Fitting a minibinder to a Geothrix ribosome-associated protein

How can a small protein grip a surface where greasy side chains lie among charged ones? That is the problem posed by this HPF/RaiA family ribosome-associated protein from Geothrix. The site spans a strand and a neighboring helix, with arginines and glutamates whose charges need water or a partner. All structures and binding effects here are computed rather than measured, so they could be mistaken.

The target sequence: MRIEVRSSGFTTSEALRAHLERRLGSAIARRADGILRLVVRMRDENGPRGGLDKRCRIEFELRGGPRQVVEAVAGDFYAAVDAASRRLGRAVDRALDRPLG

The starting binder, 68 residues long: NSENKLPFLNIEIPPGMSPRGFRLYLAYRVRYLNDFLKKNGGKLPTDEEYKEIQKIFKEKEEEFKKIP

The two are predicted to dock like this:
């Protein structure tokens, strides 16, 4: 399995990187052998005064499954990572638990 | 704006590591980071602290490569 992280429109920090590793790892560690690739894209969309302008998008590829995407938008990247990681965990569990084996 | 590739999460199955070993390795990394936060009052690592943590994770790879 390979994990890549990409960012656009902001300067990342090691604190954000550690948070992302922790939340992604918690979402997928039990299923890591079923995952081929994860690509995380974090983007500051520079929204107007709406406040929900930080996007975390996770593209993932499962063994024997289609490529899928989960994402979340929030007022800060930590919240966006939290929500996207929770969605990832549920999507991975659904996909890998679906086969009768 | 071009995207910046962030290699700090370039987590690949190391050569010679089994899928089970890799799963346990990821679980170890998560546990380590959770414990770090707990010891530091919920505060995420600084840039320097994260670099040291990554060195520890790199050294631990060899231990997890031994798992069949």
């Amino acid at each position: 399995m390979r994990i890549e992280v990409r960012s656009s429109g902001f300067t990342t920090s090691e604190a954000l990187r550690a948070h992302l590793e922790r939340r992604l790892g918690s979402a997928i560690a039990r299923r890591a052998d079923g995952i081929l690739r994860l690509v995380v894209r974090m983007r500051d969309e520079n929204g107007p005064r709406g406040g929900l302008d930080k996007r975390c998008r996770i593209e993932f590829e499962l063994r024997g499954g289609p490529r899928q995407v989960v994402e979340a938008v929030a007022g800060d990247f930590y919240a966006a990572v939290d929500a996207a990681s929770r969605r990832l965990g549920r999507a991975v569990d659904r996909a890998l638990d679906r086969p009768l084996g | 704006n071009s995207e910046n590739k962030l290699p700090f999460l370039n987590i690949e199955i190391p050569p010679g590591m089994s899928p089970r070993g890799f799963r346990l390795y990821l679980a170890y990394r998560v546990r380590y980071l959770n414990d770090f936060l707990k010891k530091n009052g919920g505060k995420l690592p600084t840039d320097e602290e994260y670099k040291e943590i990554q060195k520890i994770f790199k050294e631990k790879e060899e231990e997890f490569k031994k798992i069949p």

Each round mutates the running best, initially this starting design, and is compared with it.

Would F8V, in the binder's strand, make the binder better? Probably not; predicted binding looks unchanged. F8 lies against target R17, whereas the smaller valine meets target V5 and R6. Binder L26 also reaches target I28, while binder L9 leaves target L20. These exchanges may cancel, and F8 stays.

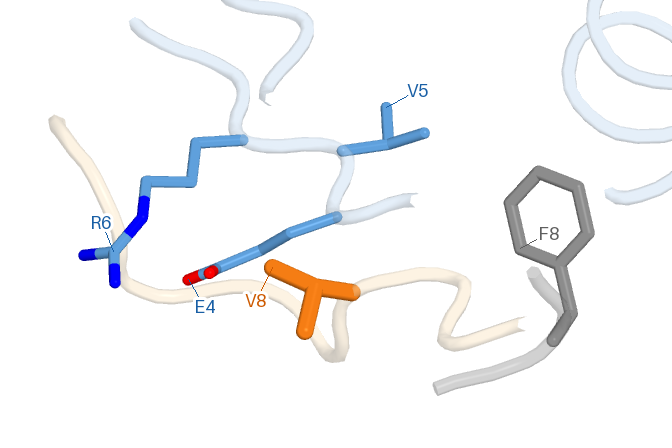
F8V near target E4, V5 and R6, with the old binder laid onto the new pose, the old side chain gray, the new one orange and target residues blue. These views use one predicted model apiece and draw its polar contacts as dashes; a bond that most other predictions lack is treated as absent in the text.

Gain, loss or no change from D47N, in the binder's second helix? No change is predicted. The aspartate hydrogen-bonds to the backbone of target E14 but sits near that residue's negative charge. Neutral asparagine keeps the packing and sheds both the bond and the repulsion, plausibly an even trade. It is not adopted.

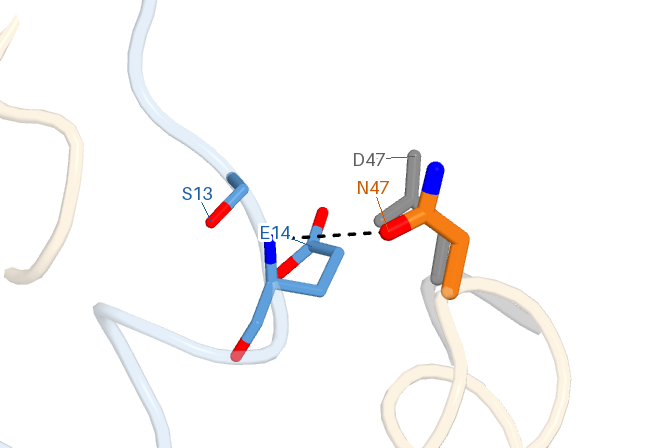
D47N beside target S13 and E14.

Is the N10D variant a stronger binder than the running best? No, it is modelled as equivalent. N10, in the binder's strand, only grazes target R2 and I3. An aspartate might pair with an arginine, but this variant cannot be placed reliably enough to tell. N10 remains.

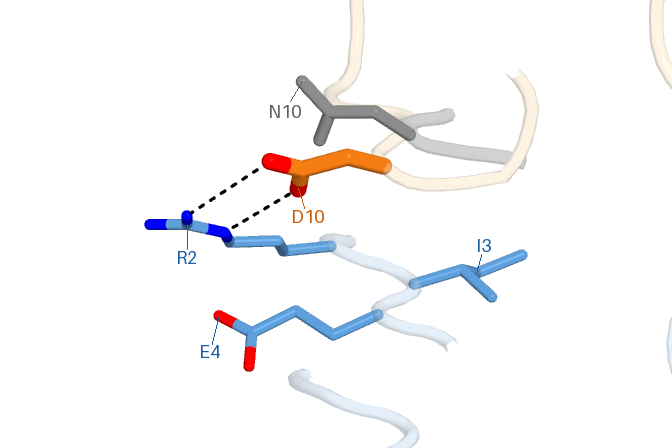
N10D with target R2, I3 and E4.

What is the net effect on binding when the running best takes I13V and L26H? A predicted net loss. Binder I13, in a loop, brushes target M1, and L26, in the first helix, brushes target M1, A29 and A32. Shrinking one and making the other polar may thin a greasy contact, but the new arrangement is uncertain and either could be responsible. Both are dropped.

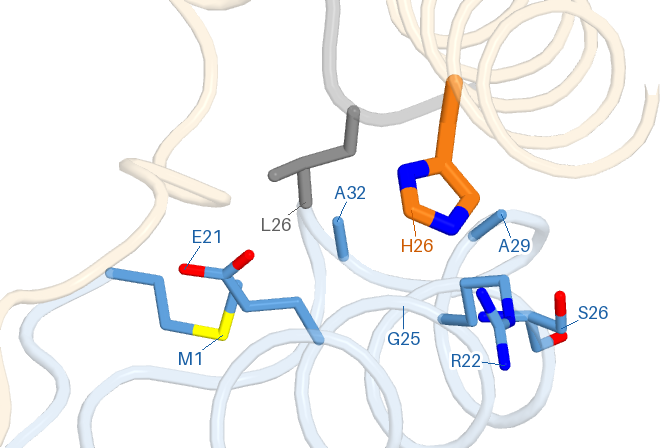
L26H with target residues including M1, G25, A29 and A32.

Would N10I with Y50L make the binder better? Probably not; the prediction looks worse. Y50, in the binder's second helix, rests on target E14, R17 and A18 and hydrogen-bonds to E21, a bond leucine cannot make. That is a plausible cost, though without a trustworthy pose it cannot be separated from the effect of isoleucine in the strand. Neither is kept.

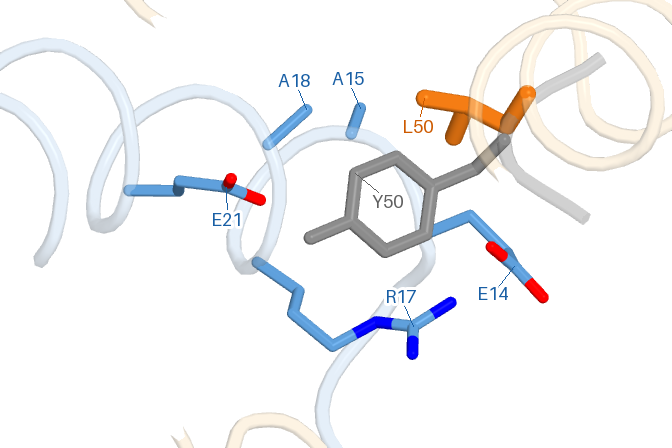
Y50L with target E14, A15, R17, A18 and E21.

Gain, loss or no change from F57Y? No change in computed binding. F57, further along the second helix, hardly reaches target E21. Tyrosine adds a hydroxyl that could bond to a glutamate, but the variant's position is too doubtful to show this. F57 stays.

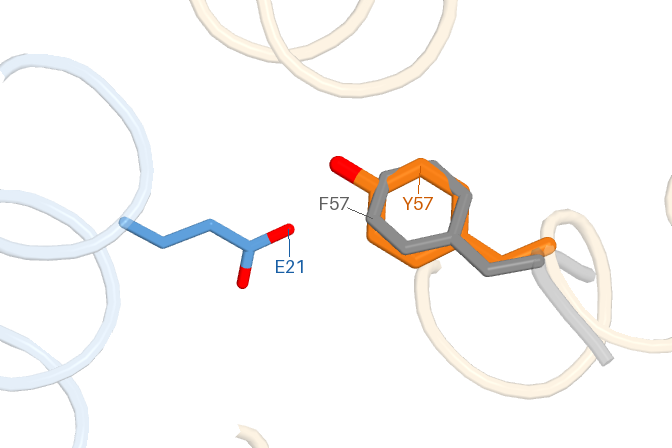
F57Y near target E21.

Is the variant with R23V and L37F, both in the first helix, stronger than the running best? No, it is expected to be weaker. Binder R23 skims target A29, R30, A32 and D33, while L37 leans on target R22. Valine gives up reach and charge, and phenylalanine needs more room. With no dependable new pose, the cause remains open, and the pair is discarded.

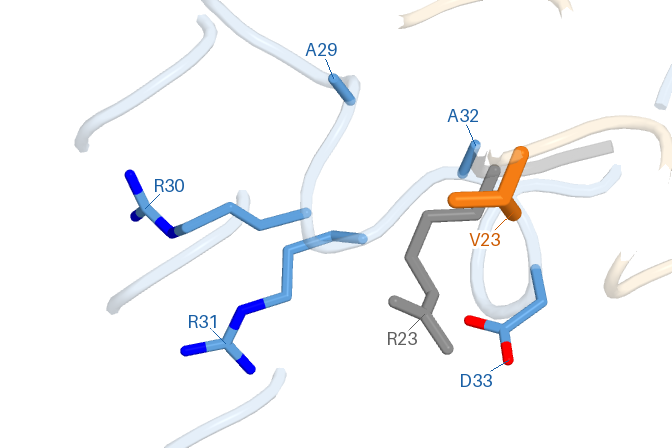
R23V beside the target stretch from A29 to D33.

What is the net effect of L6N together with N10L? A large net gain in predicted binding. Binder L6, in a loop, had bonded to the backbone of target V5 and packed on V5, T12 and R17; asparagine holds no steady contact. Yet L10, replacing a marginal asparagine, forms a backbone hydrogen bond with target I3 and packs against I3, V5, R17, L20 and E21.

The neighbors shift too. Binder F8 takes over the backbone bond to target V5, binder L9 leaves target V5, L20 and E21 for R2, and binder L26 meets target G25. The strand appears to have realigned, seating leucine between the target's strand and helix, where a nonpolar side chain can escape water. The mutations share the credit, and this becomes the running best.

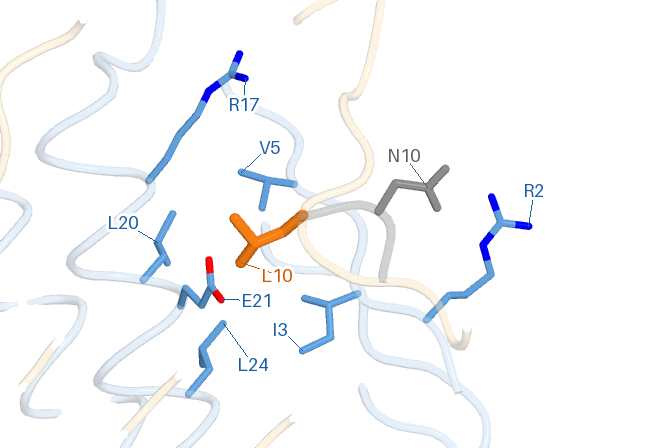
N10L among target R2, I3, V5, R17, L20, E21 and L24.

Would E12D with R23F make the binder better? Probably not; it looks far worse in the model. E12, in the binder's strand, lies along target R2, and binder R23 along target R30. Aspartate shortens the acidic side chain, and phenylalanine puts a rigid ring near charged residues. Either might hurt, but no convincing pose emerges to decide. Both are rejected.

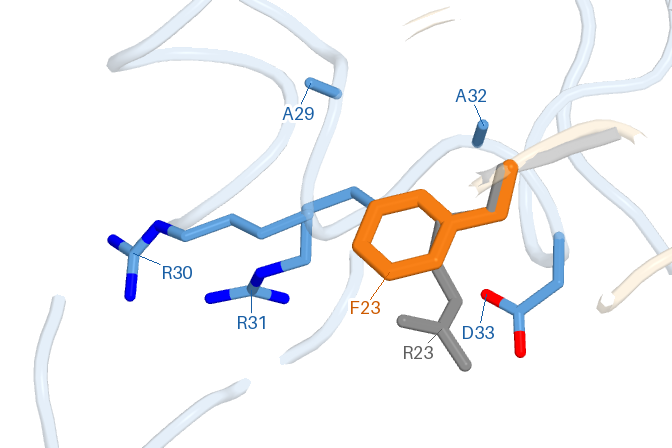
R23F with target A29, R30, R31, A32 and D33.

Gain, loss or no change from L33T, in the first helix? A loss is predicted. Leucine spans target E21 and R22, whereas threonine reaches only R22, and binder L10 also loses touch with target R17. Charged side chains have nonpolar stems, and leucine probably covers them better than a short, polar residue can. L33 stays.

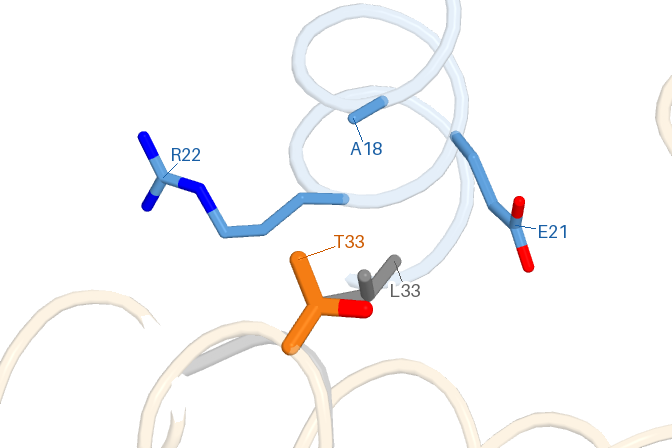
L33T facing target A18, E21 and R22.

Is the variant with V30E and L44E stronger than the running best? No, the two are computed to be equivalent. In the first helix, E30 keeps valine's contacts with target G25 and S26, adds R22 and hydrogen-bonds to S26. In a binder loop, E44 still packs on target A15 and H19 and loses Y78, but gains a hydrogen bond to H19 and a salt bridge with R22.

Meanwhile, binder F8 gains contacts with target L16 and R17, but binder L10 loses its backbone bond and packing with target I3. That loss, or the cost of pulling glutamates out of water, may offset the new bonds. The pair is not carried forward.

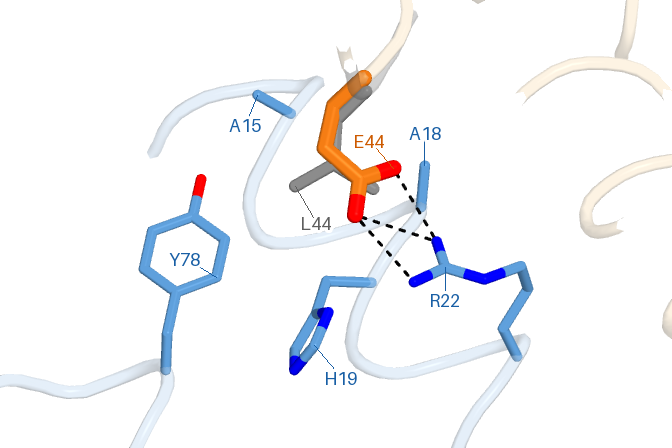
L44E with target A15, A18, H19, R22 and Y78.

What is the net effect of altering the binder's strand with L9V? A net gain in expected binding. Both side chains pack on target R2, so the contacts do not explain it. Valine, which branches close to the backbone, generally favors strands and may steady this one. L9V joins the running best.

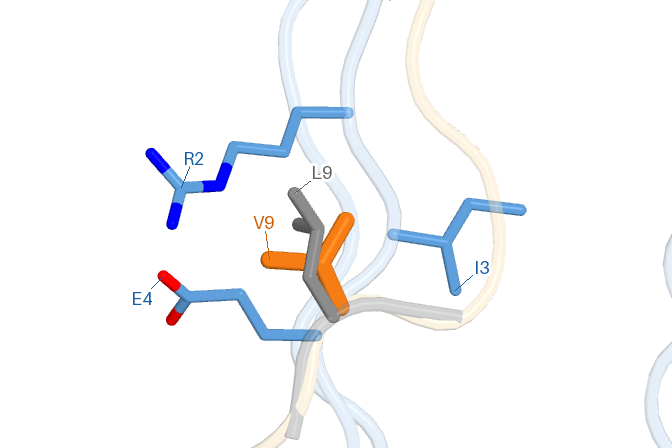
L9V alongside target R2, I3 and E4.

Would V9K with R23K make the binder better? Probably not; modelled binding looks worse. K9 still lies on target R2, but now brings positive charge close to positive charge. Binder R23 had touched target A29 and R30 and formed a salt bridge with D33; lysine retains only R30, hydrogen-bonding to its backbone. Repulsion, the lost bridge or both may be responsible. Neither lysine is kept.

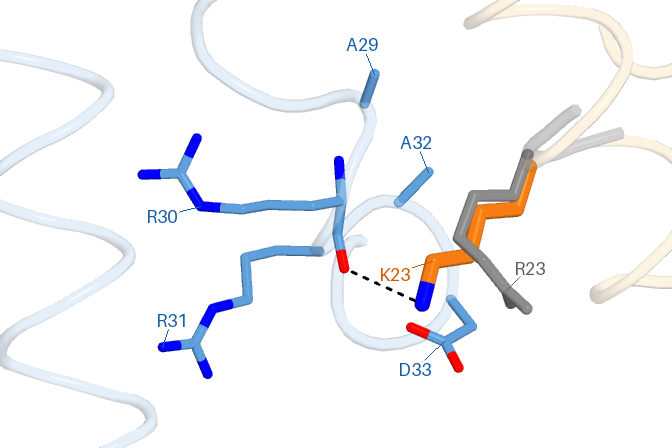
R23K near target A29, R30 and D33.

Gain, loss or no change from the loop mutations E3K and L44F? No change, by prediction. Binder E3 touches target S8, while lysine finds no lasting partner. F44 covers target A15, H19 and Y78 just as leucine does, so the ring finds nothing new. Elsewhere, binder N6 gains a hydrogen bond to the backbone of target S7, while the links from binder R23 to target D33 and binder Y50 to target E21 disappear. The running best stands.

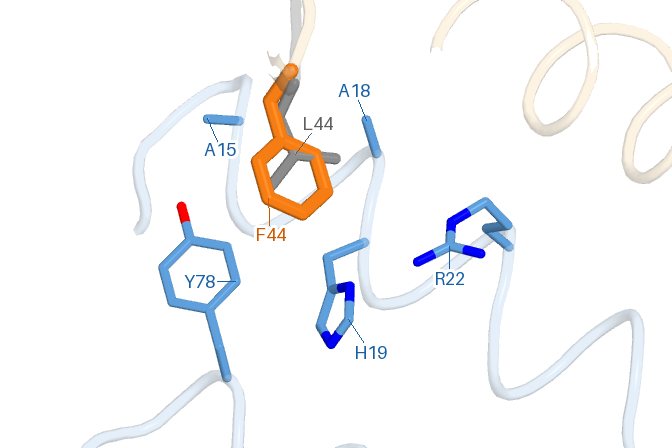
L44F against target A15, A18, H19, R22 and Y78.

Is the variant with L10R and F22S stronger than the running best? No, it is predicted to be far weaker. Binder L10 nestles among target side chains including I3, V5 and L20, and F22, in the first helix, covers target M1 and A32. Arginine would push a charge into a greasy groove, and serine removes a broad ring. Both are plausible costs, though the variant's placement is unresolved. Both are discarded.

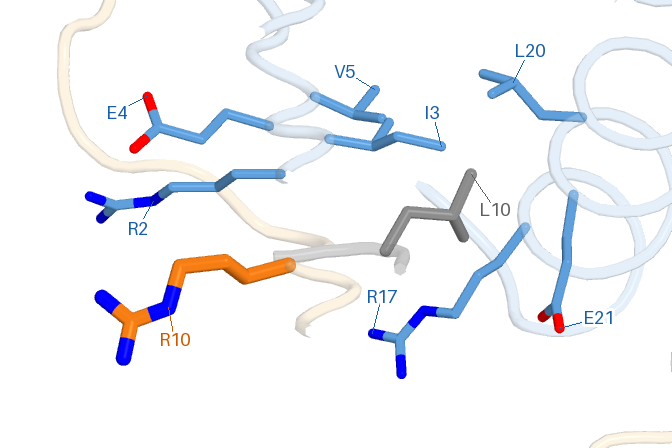
L10R with target residues including I3, V5, R17, L20 and E21.

What is the net effect of P7F together with I13Q? A net gain in computed binding. In the binder's strand, proline touches target R6, while phenylalanine covers both E4 and R6 and restores a backbone NH. Q13 keeps isoleucine's backbone bond with target M1, adds a side-chain hydrogen bond to that backbone and packs against M1. Binder N6 also pairs with the backbone of target S7. Together, the mutations seem to fasten both ends of the strand, and both are carried forward.

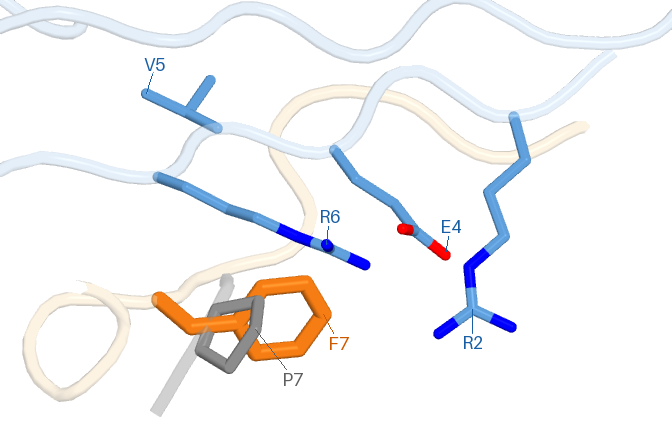
P7F with target R2, E4, V5 and R6.

The best design overall therefore carries L6N, P7F, L9V, N10L and I13Q. Its predicted binding is far better than the starting design's, and its interface is modelled with confidence.

Its sequence: NSENKNFFVLIEQPPGMSPRGFRLYLAYRVRYLNDFLKKNGGKLPTDEEYKEIQKIFKEKEEEFKKIP

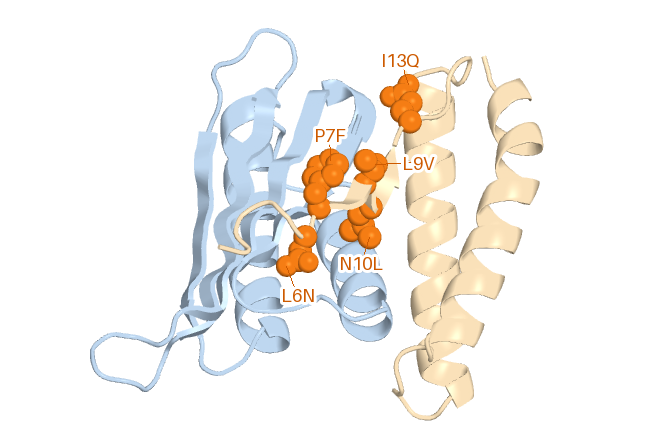
The final complex, with the target pale blue, the binder pale orange and side chains that differ from the start as orange spheres.

So what does this target want? The predictions favor a binder strand paired backbone to backbone with target M1, I3, V5 and S7. On the binder, they favor leucine at position 10 for the groove by target I3, V5 and L20, and valine at 9 against target R2. Nonpolar F8 and I11 flank these, and acidic E12 pairs with target R2. An aromatic ring at 7 and an amide at 13 are favored as a pair.

The binder's helices supply the rest, with F22 over target M1 and A32, leucine at 33 across target E21 and R22, and Y50 and R29 offering polar partners to target E21. Positions 30, 44 and 47 appear more tolerant, and extra polar bonds at 30 and 44 bring no predicted net benefit.

The predictions argue against a short, polar side chain at binder position 33. More tentatively, since these mutations came in pairs, they discourage positive charge at 9 or 10, shortening E12, replacing R23 and removing the rings at 22 and 50.